# Reading a minibinder's interface with ribonuclease VapC

The starting design is a 63-residue minibinder that lays two helices against an archaeal ribonuclease, VapC.

Starting design: QQLLSLDLDFDDFIDFVVENYKKMVREWYEENGDDKDADKAERDIWDFVLEIFFDLFYDLLEQ

Target: MTEHYYFDTSIWIDIYDKRGYHGEAAKKLMEKIIMGDHLILYSDIIILELKKLDFSEQEILALFKIAKPDHMRRVHTSKEHIEQARKLAKERDVPLGDALHALLTRENDAQLVSRDRDFEKLKDITITKKPEDLL

Folding the sequences together gives this model.
Amino acid sequence: MTEHYYFDTSIWIDIYDKRGYHGEAAKKLMEKIIMGDHLILYSDIIILELKKLDFSEQEILALFKIAKPDHMRRVHTSKEHIEQARKLAKERDVPLGDALHALLTRENDAQLVSRDRDFEKLKDITITKKPEDLL
Amino acid sequence: QQLLSLDLDFDDFIDFVVENYKKMVREWYEENGDDKDADKAERDIWDFVLEIFFDLFYDLLEQ
């Protein structure tokens, strides 16, 4: 049975930048997902967030290269998702991007992977786990 | 409805969105300077830019 995972942007940054505990845990999870023939989902929100942090297109492609094309899949963000996320972000006092990540994760039956405590406010939408909890 | 008639590269469009965000952040700092609410302002500006991106442009680019 193919499992779906959704990494928020901070997990991608951990894979790229860090050699410490956080980077090692994120890299091990990515390897486990690939070895198990599972999928890492991403949305264009992830691309936008990486670009905001000054990642070039070439750096983003290099970051995704280990898992693409067989173990990564782009998921669509619709206008309905934006409308739901706007309302959710206001009600829960969380960033719009986090609301979108939670909604997309739920719609695609994925496991959200993150260290961000804002997702505790969204646990009725989806349950978030840290990389080390999935090893 | 009105479609973009340009052969706009998706990456160029994303870069345009990010450049608008950075411009708005610079303008905020020019007005507020050494304000301790800078982190919140940057977050609010980013949320606004994301909303514009998805409301006005994203559906047109998903073709």
């Amino acid at each position: 049975m193919t499992e779906h995972y959704y990494f928020d942007t901070s997990i991608w940054i951990d894979i790229y930048d860090k050699r410490g505990y956080h980077g090692e845990a994120a890299k091990k999870l990515m390897e486990k997902i690939i070895m198990g023939d599972h999928l890492i989902l991403y949305s264009d929100i992830i691309i936008l967030e990486l670009k905001k942090l000054d990642f070039s297109e070439q750096e983003i492609l290099a970051l995704f290269k280990i898992a693409k094309p067989d173990h990564m899949r782009r998921v669509h963000t619709s206008k309905e998702h934006i409308e739901q996320a706007r309302k959710l972000a206001k009600e829960r006092d969380v960033p719009l991007g986090d609301a979108l990540h939670a909604l997309l994760t739920r719609e695609n039956d994925a496991q959200l992977v993150s260290r961000d405590r804002d997702f505790e406010k969204l646990k009725d939408i989806t349950i978030t786990k840290k990389p080390e909890d999935l090893l | 409805q009105q479609l973009l008639s340009l052969d706009l590269d998706f990456d160029d469009f994303i870069d345009f969105v990010v450049e608008n965000y950075k411009k708005m952040v610079r303008e905020w700092y020019e007005e507020n300077g050494d304000d301790k609410d800078a982190d919140k302002a940057e977050r609010d500006i980013w949320d606004f830019v994301l909303e514009i991106f998805f409301d006005l442009f994203y559906d047109l680019l998903e073709q």

The binder's first helix runs past target Leu48, Lys51 and Lys52. Its second sets aromatic side chains against target Ile45, Leu48 and Ile82, and acidic ones against target Arg86. All structures here are computed, so every effect on binding is a prediction, not a measurement.

Each variant edits the reference, meaning the best design so far. Residues belong to the binder unless marked as the target's.

## Phe53 to Tyr

Q: What does adding a hydroxyl to this second-helix ring do?

A: The variant is predicted to bind far worse. Phe53 rests on target Leu48, but with tyrosine the binder cannot be placed reliably. That contact alone does not explain the loss.

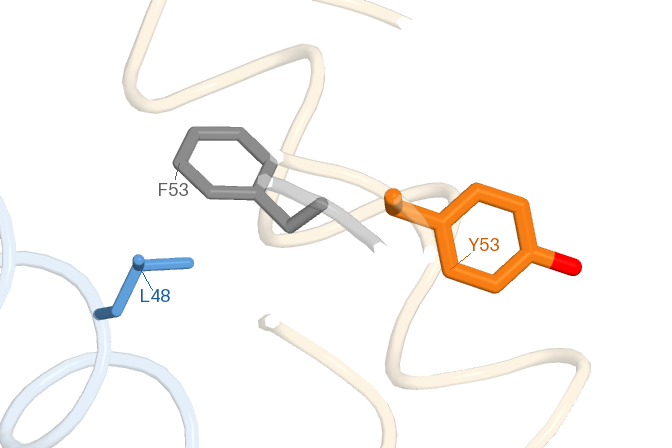
Phe53 to Tyr on the reference pose near target Leu48, with the old side chain gray, the new orange and the target blue. In every panel, a dashed line is a polar contact in that particular model; the text counts only contacts that most of the models share.

## Asp11 to Gln, Ile14 to Lys, Glu62 to Ala

Q: What comes of removing two acids and adding a base?

A: Predicted binding is about the same. Gln11 removes a like-charge pairing with target Glu57 and hydrogen-bonds to target Lys51, while Lys14 forms a salt bridge with target Asp44. Ala62 gives up a bridge to target Arg74, so gains and losses may cancel. The reference stays.

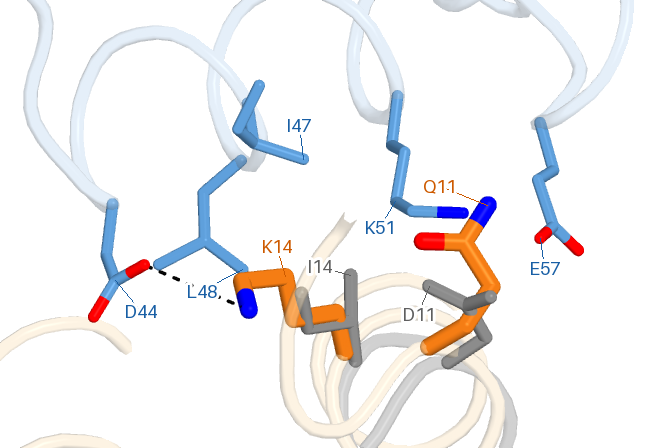
Ile14 to Lys and Asp11 to Gln, with target Asp44, Lys51 and Glu57.

## Asp35 to Thr, Asp55 to Glu

Q: How does a loop edit fare alongside a longer acid in the second helix?

A: The predicted effect is strongly negative, leaving no dependable pose. Asp35 has no steady partner, whereas Asp55 pairs with target Arg86. Extra length may disturb that pairing, but neither edit is isolated.

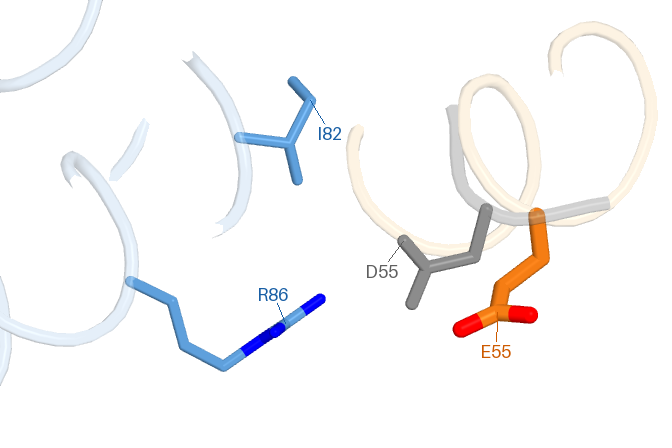
Asp55 to Glu on the reference pose, near target Ile82 and Arg86.

## Lys22 to Asp

Q: What happens when this first-helix charge is reversed?

A: The edit is expected to reduce affinity sharply. Lys22 makes a salt bridge with target Asp54. The variant's placement is uncertain, plausibly because aspartate turns that attraction into repulsion.

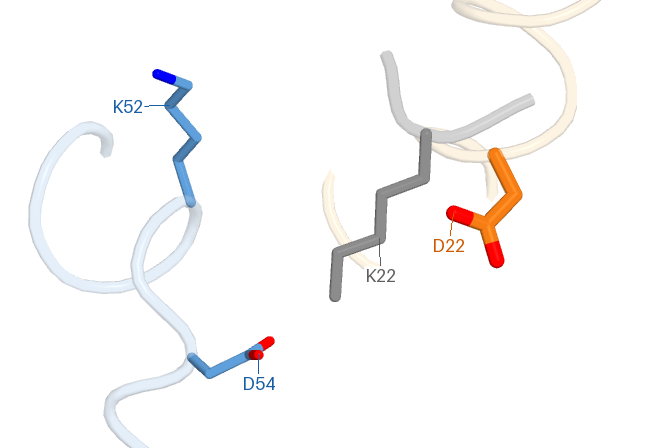
Lys22 to Asp, beside target Lys52 and Asp54.

## Glu51 to Arg, Asp59 to Glu, Glu62 to Asp

Q: Suppose one second-helix acid turns basic and two change length?

A: This is a much poorer predicted binder, with no trustworthy pose. In the reference, Glu51 pairs with target Arg86, Glu62 pairs with target Arg74, and Asp59 grazes target Lys79. Arginine facing arginine is a likely problem, though the other edits may contribute.

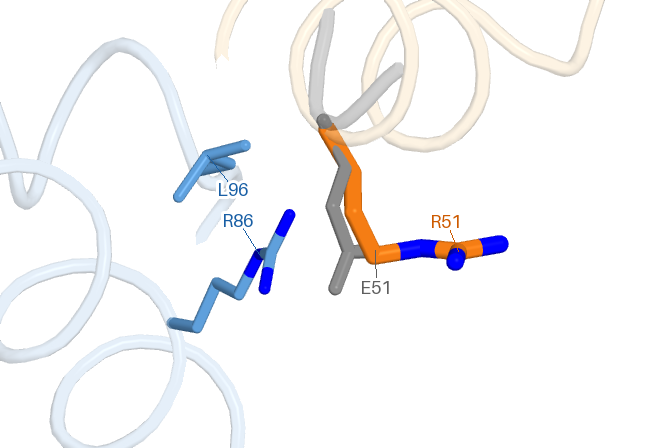
Glu51 to Arg, with target Arg86 and Leu96.

## Val17 to Met, Phe54 to Val, Asp59 to Glu

Q: What if one hydrophobic residue grows, another shrinks and an acid lengthens?

A: The variant is predicted to bind much worse, and its position is unresolved. Val17 touches target Leu48, and Phe54 covers target Ile45, Thr77 and Ile82. Valine probably cannot fill the ring's space, although three edits share the result.

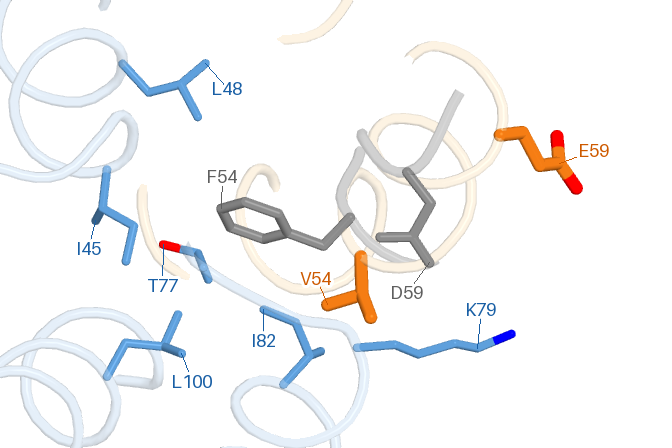
Phe54 to Val and Asp59 to Glu on the reference pose, near target Ile45, Thr77, Lys79 and Ile82.

## Arg43 to Lys, Phe54 to Tyr

Q: How do two conservative edits in the second helix compare?

A: Together they are expected to reduce affinity greatly, and no reliable complex emerges. Arg43 lies against target Pro95, while Phe54 occupies a largely nonpolar patch. Burying a hydroxyl there could be costly, but the lysine may also matter.

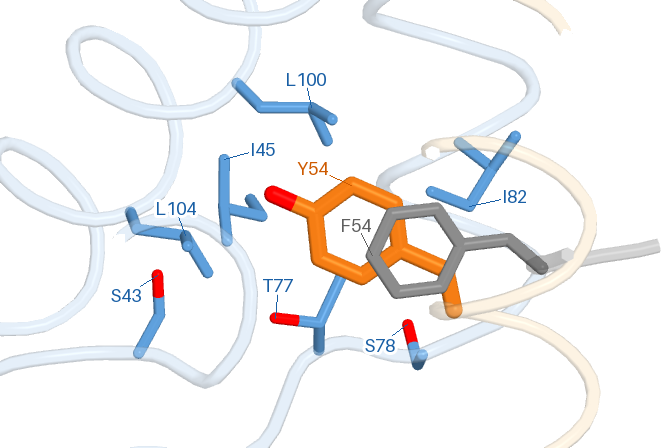
Phe54 to Tyr on the reference pose, among target Ile45, Thr77 and Ile82.

## Trp46 to Phe, Asp55 to Glu, Tyr58 to Phe

Q: What follows from trimming two aromatics and extending an acid?

A: Predicted affinity hardly moves, and the reference is unchanged. Phe46 keeps tryptophan's contacts with target Leu48, Glu49 and Lys52. Glu55 loses the bridge to target Arg86, while Phe58 trades a hydrogen bond with target Asp44 for packing along target Thr77, Ser78, Lys79 and Ile82. That packing may offset the losses.

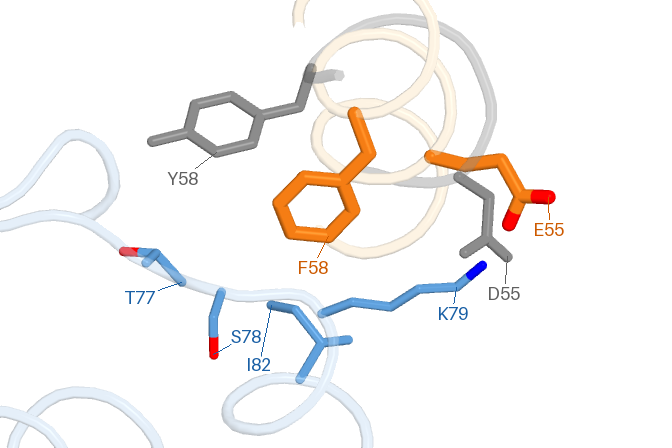
Tyr58 to Phe and Asp55 to Glu, with the old binder on the new pose near target Thr77, Lys79 and Ile82.

## Asp47 to Gln

Q: How does a longer, neutral side chain serve at this second-helix site?

A: It gives a far poorer predicted binder, with no convincing placement. Asp47 touches target Leu96 and hydrogen-bonds to its backbone. A backbone partner has little freedom to adjust, so the bond may depend on aspartate's reach and charge.

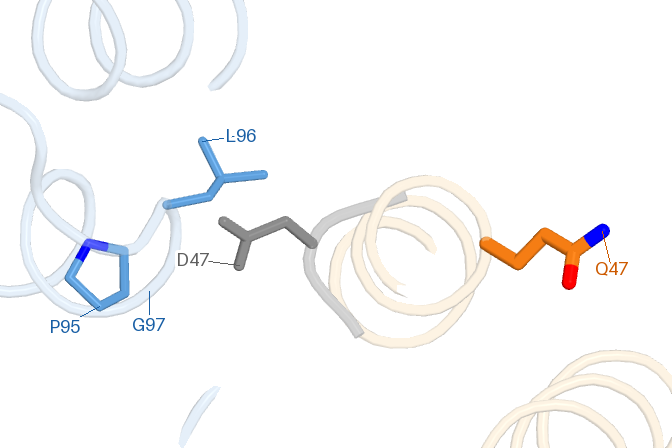
Asp47 to Gln on the reference pose, beside target Pro95, Leu96 and Gly97.

## Phe53 to Tyr, Phe57 to Tyr

Q: What if two rings a helical turn apart both gain hydroxyls?

A: The pair is predicted to bind better and becomes the reference. Tyr53 stays on target Leu48 and adds a hydrogen bond to target Asp44, while Val18 loses touch with target Lys52. Position 57 has no steady contact before or after. Since Tyr53 alone fares badly, the benefit seems to need Tyr57, for reasons the contacts do not reveal.

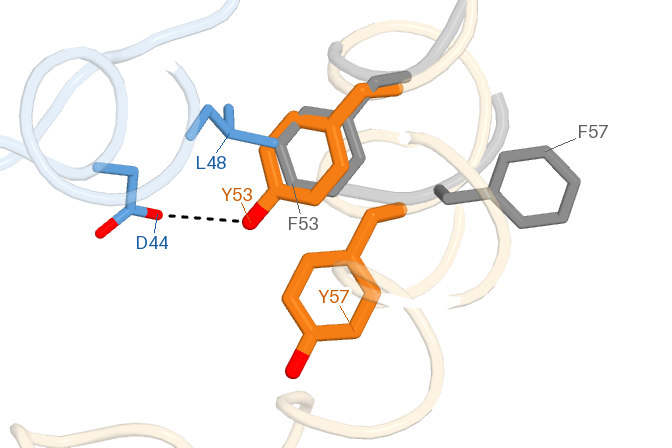
Phe53 to Tyr and Phe57 to Tyr, with target Asp44 and Leu48.

## Asp47 to Met, Tyr58 to Met

Q: What does methionine do in place of an acid and a ring?

A: The predicted effect is heavily negative, and the pose becomes uncertain. Met47 cannot reproduce aspartate's hydrogen bond to the backbone of target Leu96, and Met58 removes a ring that now rests on target His76. Either loss could matter.

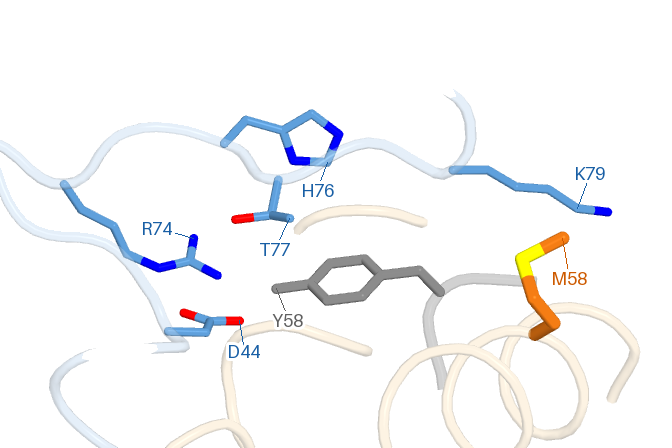
Tyr58 to Met on the reference pose, near target His76 and Thr77.

## Arg43 to Tyr, Tyr58 to Leu, Glu62 to Tyr

Q: And if two charged residues become aromatic while a ring becomes aliphatic?

A: The variant is predicted to bind far worse, without a credible pose. In this reference, Arg43 bridges to target Asp93 and hydrogen-bonds to the backbone of target Val94. Losing those links may outweigh changing Glu62, which only brushes target Lys79, but Leu58 also removes the ring from target His76.

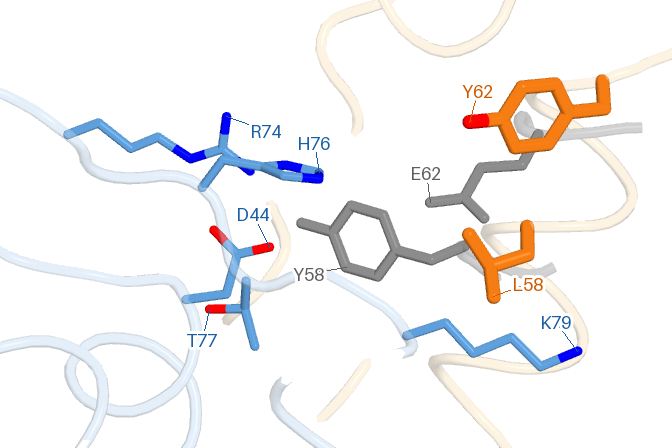
Tyr58 to Leu and Glu62 to Tyr on the reference pose, near target His76 and Lys79.

## Asp47 to Asn

Q: What happens when position 47 keeps its size but not its charge?

A: The edit is expected to reduce affinity. Asn47 still touches target Leu96 but lacks the backbone hydrogen bond, and Arg43 loses its bridge to target Asp93. Matching shape is apparently not enough, which points to the carboxylate itself.

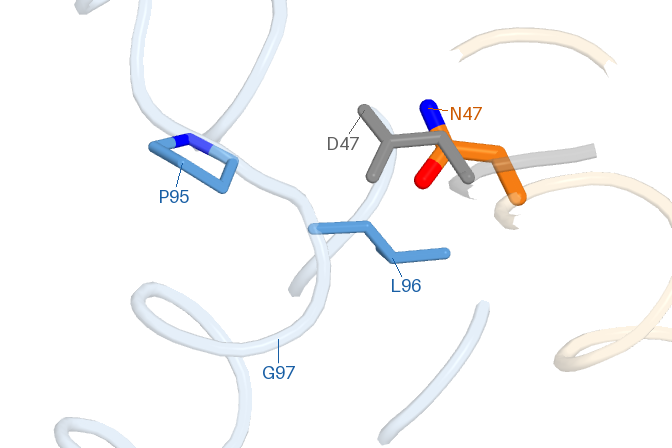
Asp47 to Asn, beside target Pro95, Leu96 and Gly97.

## Ile14 to Lys

Q: How does this first-helix edit fare by itself?

A: It yields a far better predicted binder, which becomes the reference. Lys14 keeps isoleucine's contacts with target Leu48 and Lys51, adds target Ile47, and bridges to target Asp44. Lysine seems suited because its hydrocarbon stem packs while its charged tip reaches the acid.

The pose also shifts, bringing Asp9 to target Tyr42 and Lys68. The same edit made no net difference earlier, with other companions and another reference, so context appears to matter.

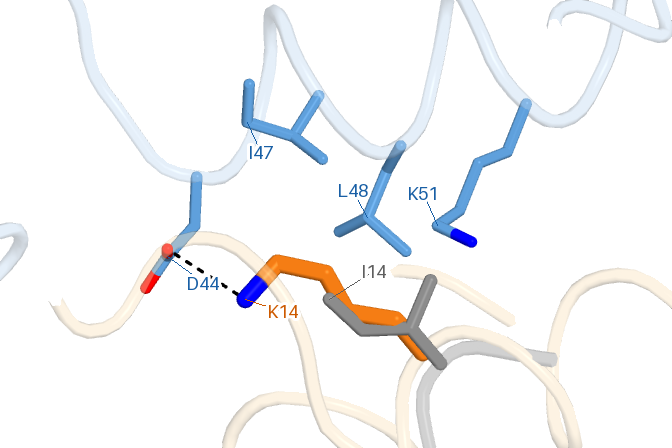
Ile14 to Lys, among target Asp44, Ile47, Leu48 and Lys51.

## Asp15 to Asn

Q: What does neutralizing the neighboring acid do?

A: The variant is predicted to bind worse. A salt bridge with target Lys51 becomes a hydrogen bond, and Asp9 loses its new partners. Escaping the like charge of target Glu57 apparently does not compensate.

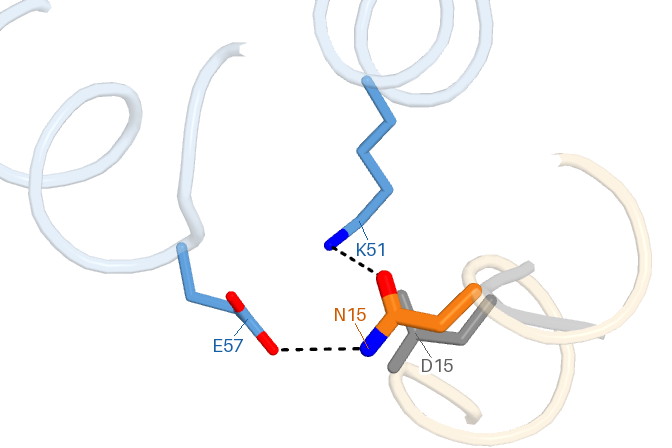
Asp15 to Asn, with target Lys51 and Glu57.

## Phe13 to Leu, Tyr58 to Phe, Leu61 to Glu

Q: What if position 58 drops its hydroxyl while two residues without steady target contacts change?

A: The predicted effect is positive, and all three edits enter the reference. Phe58 leaves target His76 and a backbone hydrogen bond with target Thr77 to lie along target Thr77, Ser78, Lys79 and Ile82. Leu13 has no steady partner, and Glu61 only skims target His76. Elsewhere, Asp11 gains a bridge to target Lys51 as Asp9 loses its links. Broader ring packing may help, but no single edit can take the credit.

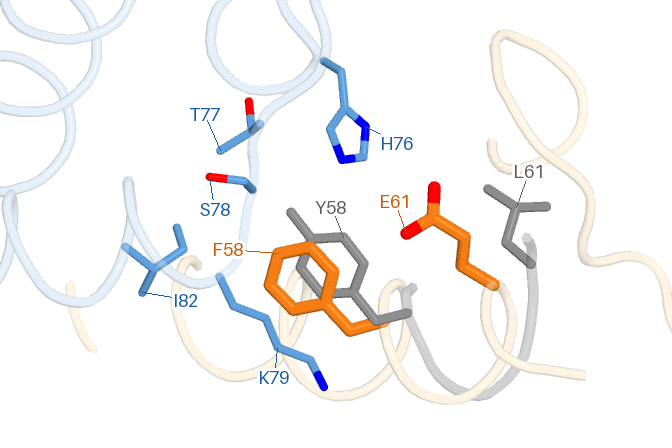
Tyr58 to Phe and Leu61 to Glu, with target His76, Thr77, Lys79 and Ile82.

## Asp15 to Asn, Glu62 to Ala

Q: What results from removing one acid from each helix?

A: Expected affinity is essentially unchanged, so the reference stands. Asn15 again replaces the bridge to target Lys51 with a hydrogen bond, and Ala62 loses a bridge to target Lys79. The contacts do not explain why Asn15 is tolerated this time.

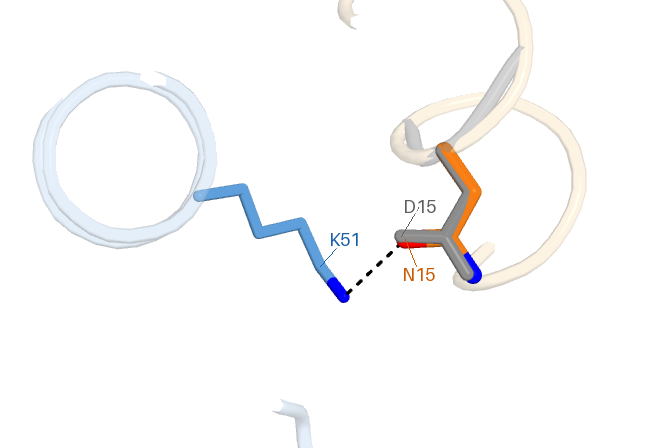
Asp15 to Asn, beside target Lys51.

## Gln2 to Pro, Asp11 to Glu

Q: How about a proline near the chain's start and a longer first-helix acid?

A: The predicted effect is neutral, and neither edit is kept. Position 2 makes no lasting contact either way. Glu11, like aspartate, pairs with target Lys51 while sitting near target Glu57, so the balance of charges probably changes little.

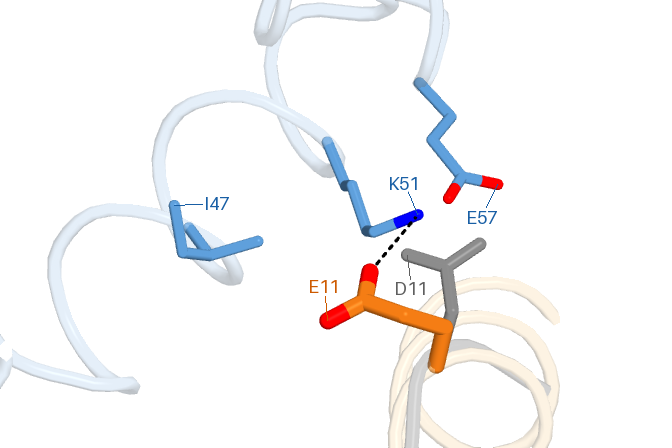
Asp11 to Glu, with target Ile47, Lys51 and Glu57.

## Asp7 to Glu

Q: What does lengthening this loop acid do?

A: The variant is predicted to bind about as well, and the reference remains. Glu7 reaches target Leu61, where aspartate had no steady contact, while Leu8 meets target Ile60 and Asp9 meets target Arg74. These peripheral contacts seem to add little.

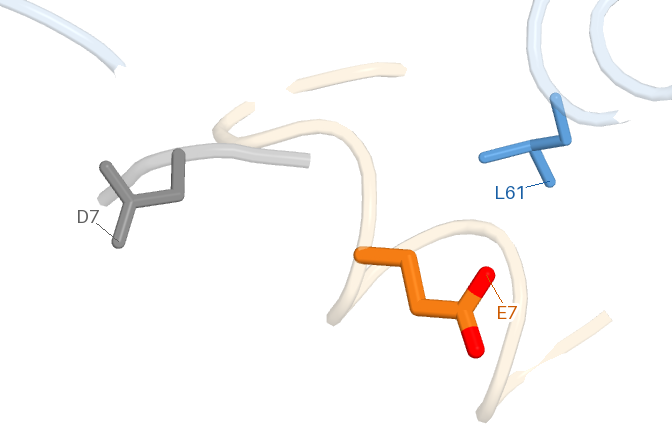
Asp7 to Glu near target Leu61, with the old binder on the new pose.

## The final design and what VapC wants

The best design overall carries Phe13 to Leu, Ile14 to Lys, Phe53 to Tyr, Phe57 to Tyr, Tyr58 to Phe and Leu61 to Glu. It is a far better predicted binder than the start, with a confidently modeled interface.

Final design: QQLLSLDLDFDDLKDFVVENYKKMVREWYEENGDDKDADKAERDIWDFVLEIYFDLYFDLEEQ

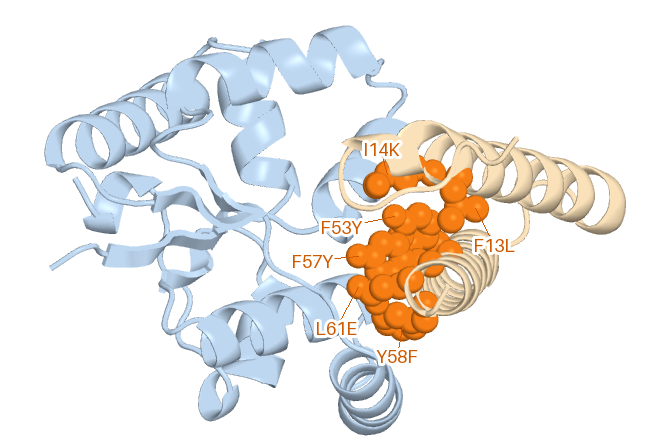
The final complex, with the target pale blue, the binder pale orange and side chains that differ from the start as orange spheres.

The predictions favor a nonpolar center edged with well-placed polar groups. Trp46 and Leu50 cover target Leu48, with phenylalanine tolerated at 46 in one combination, while Phe54 and Phe58 pack around target Thr77 and Ile82. Target Asp44 is best served by Lys14 and Tyr53. The latter is favored together with Tyr57, which hydrogen-bonds to target Arg74 in the final model.

Around this center, the predictions favor aspartate at 47 for the backbone of target Leu96, and complementary charges: Lys22 for target Asp54, Arg43 for target Asp93, Glu51 for target Arg86 and, less consistently, Asp15 for target Lys51. They argue against replacing Asp47, making position 22 acidic or introducing Tyr53 alone. With less certainty, since those edits come in groups, they also disfavor shrinking or hydroxylating Phe54, replacing Arg43 and making position 51 basic.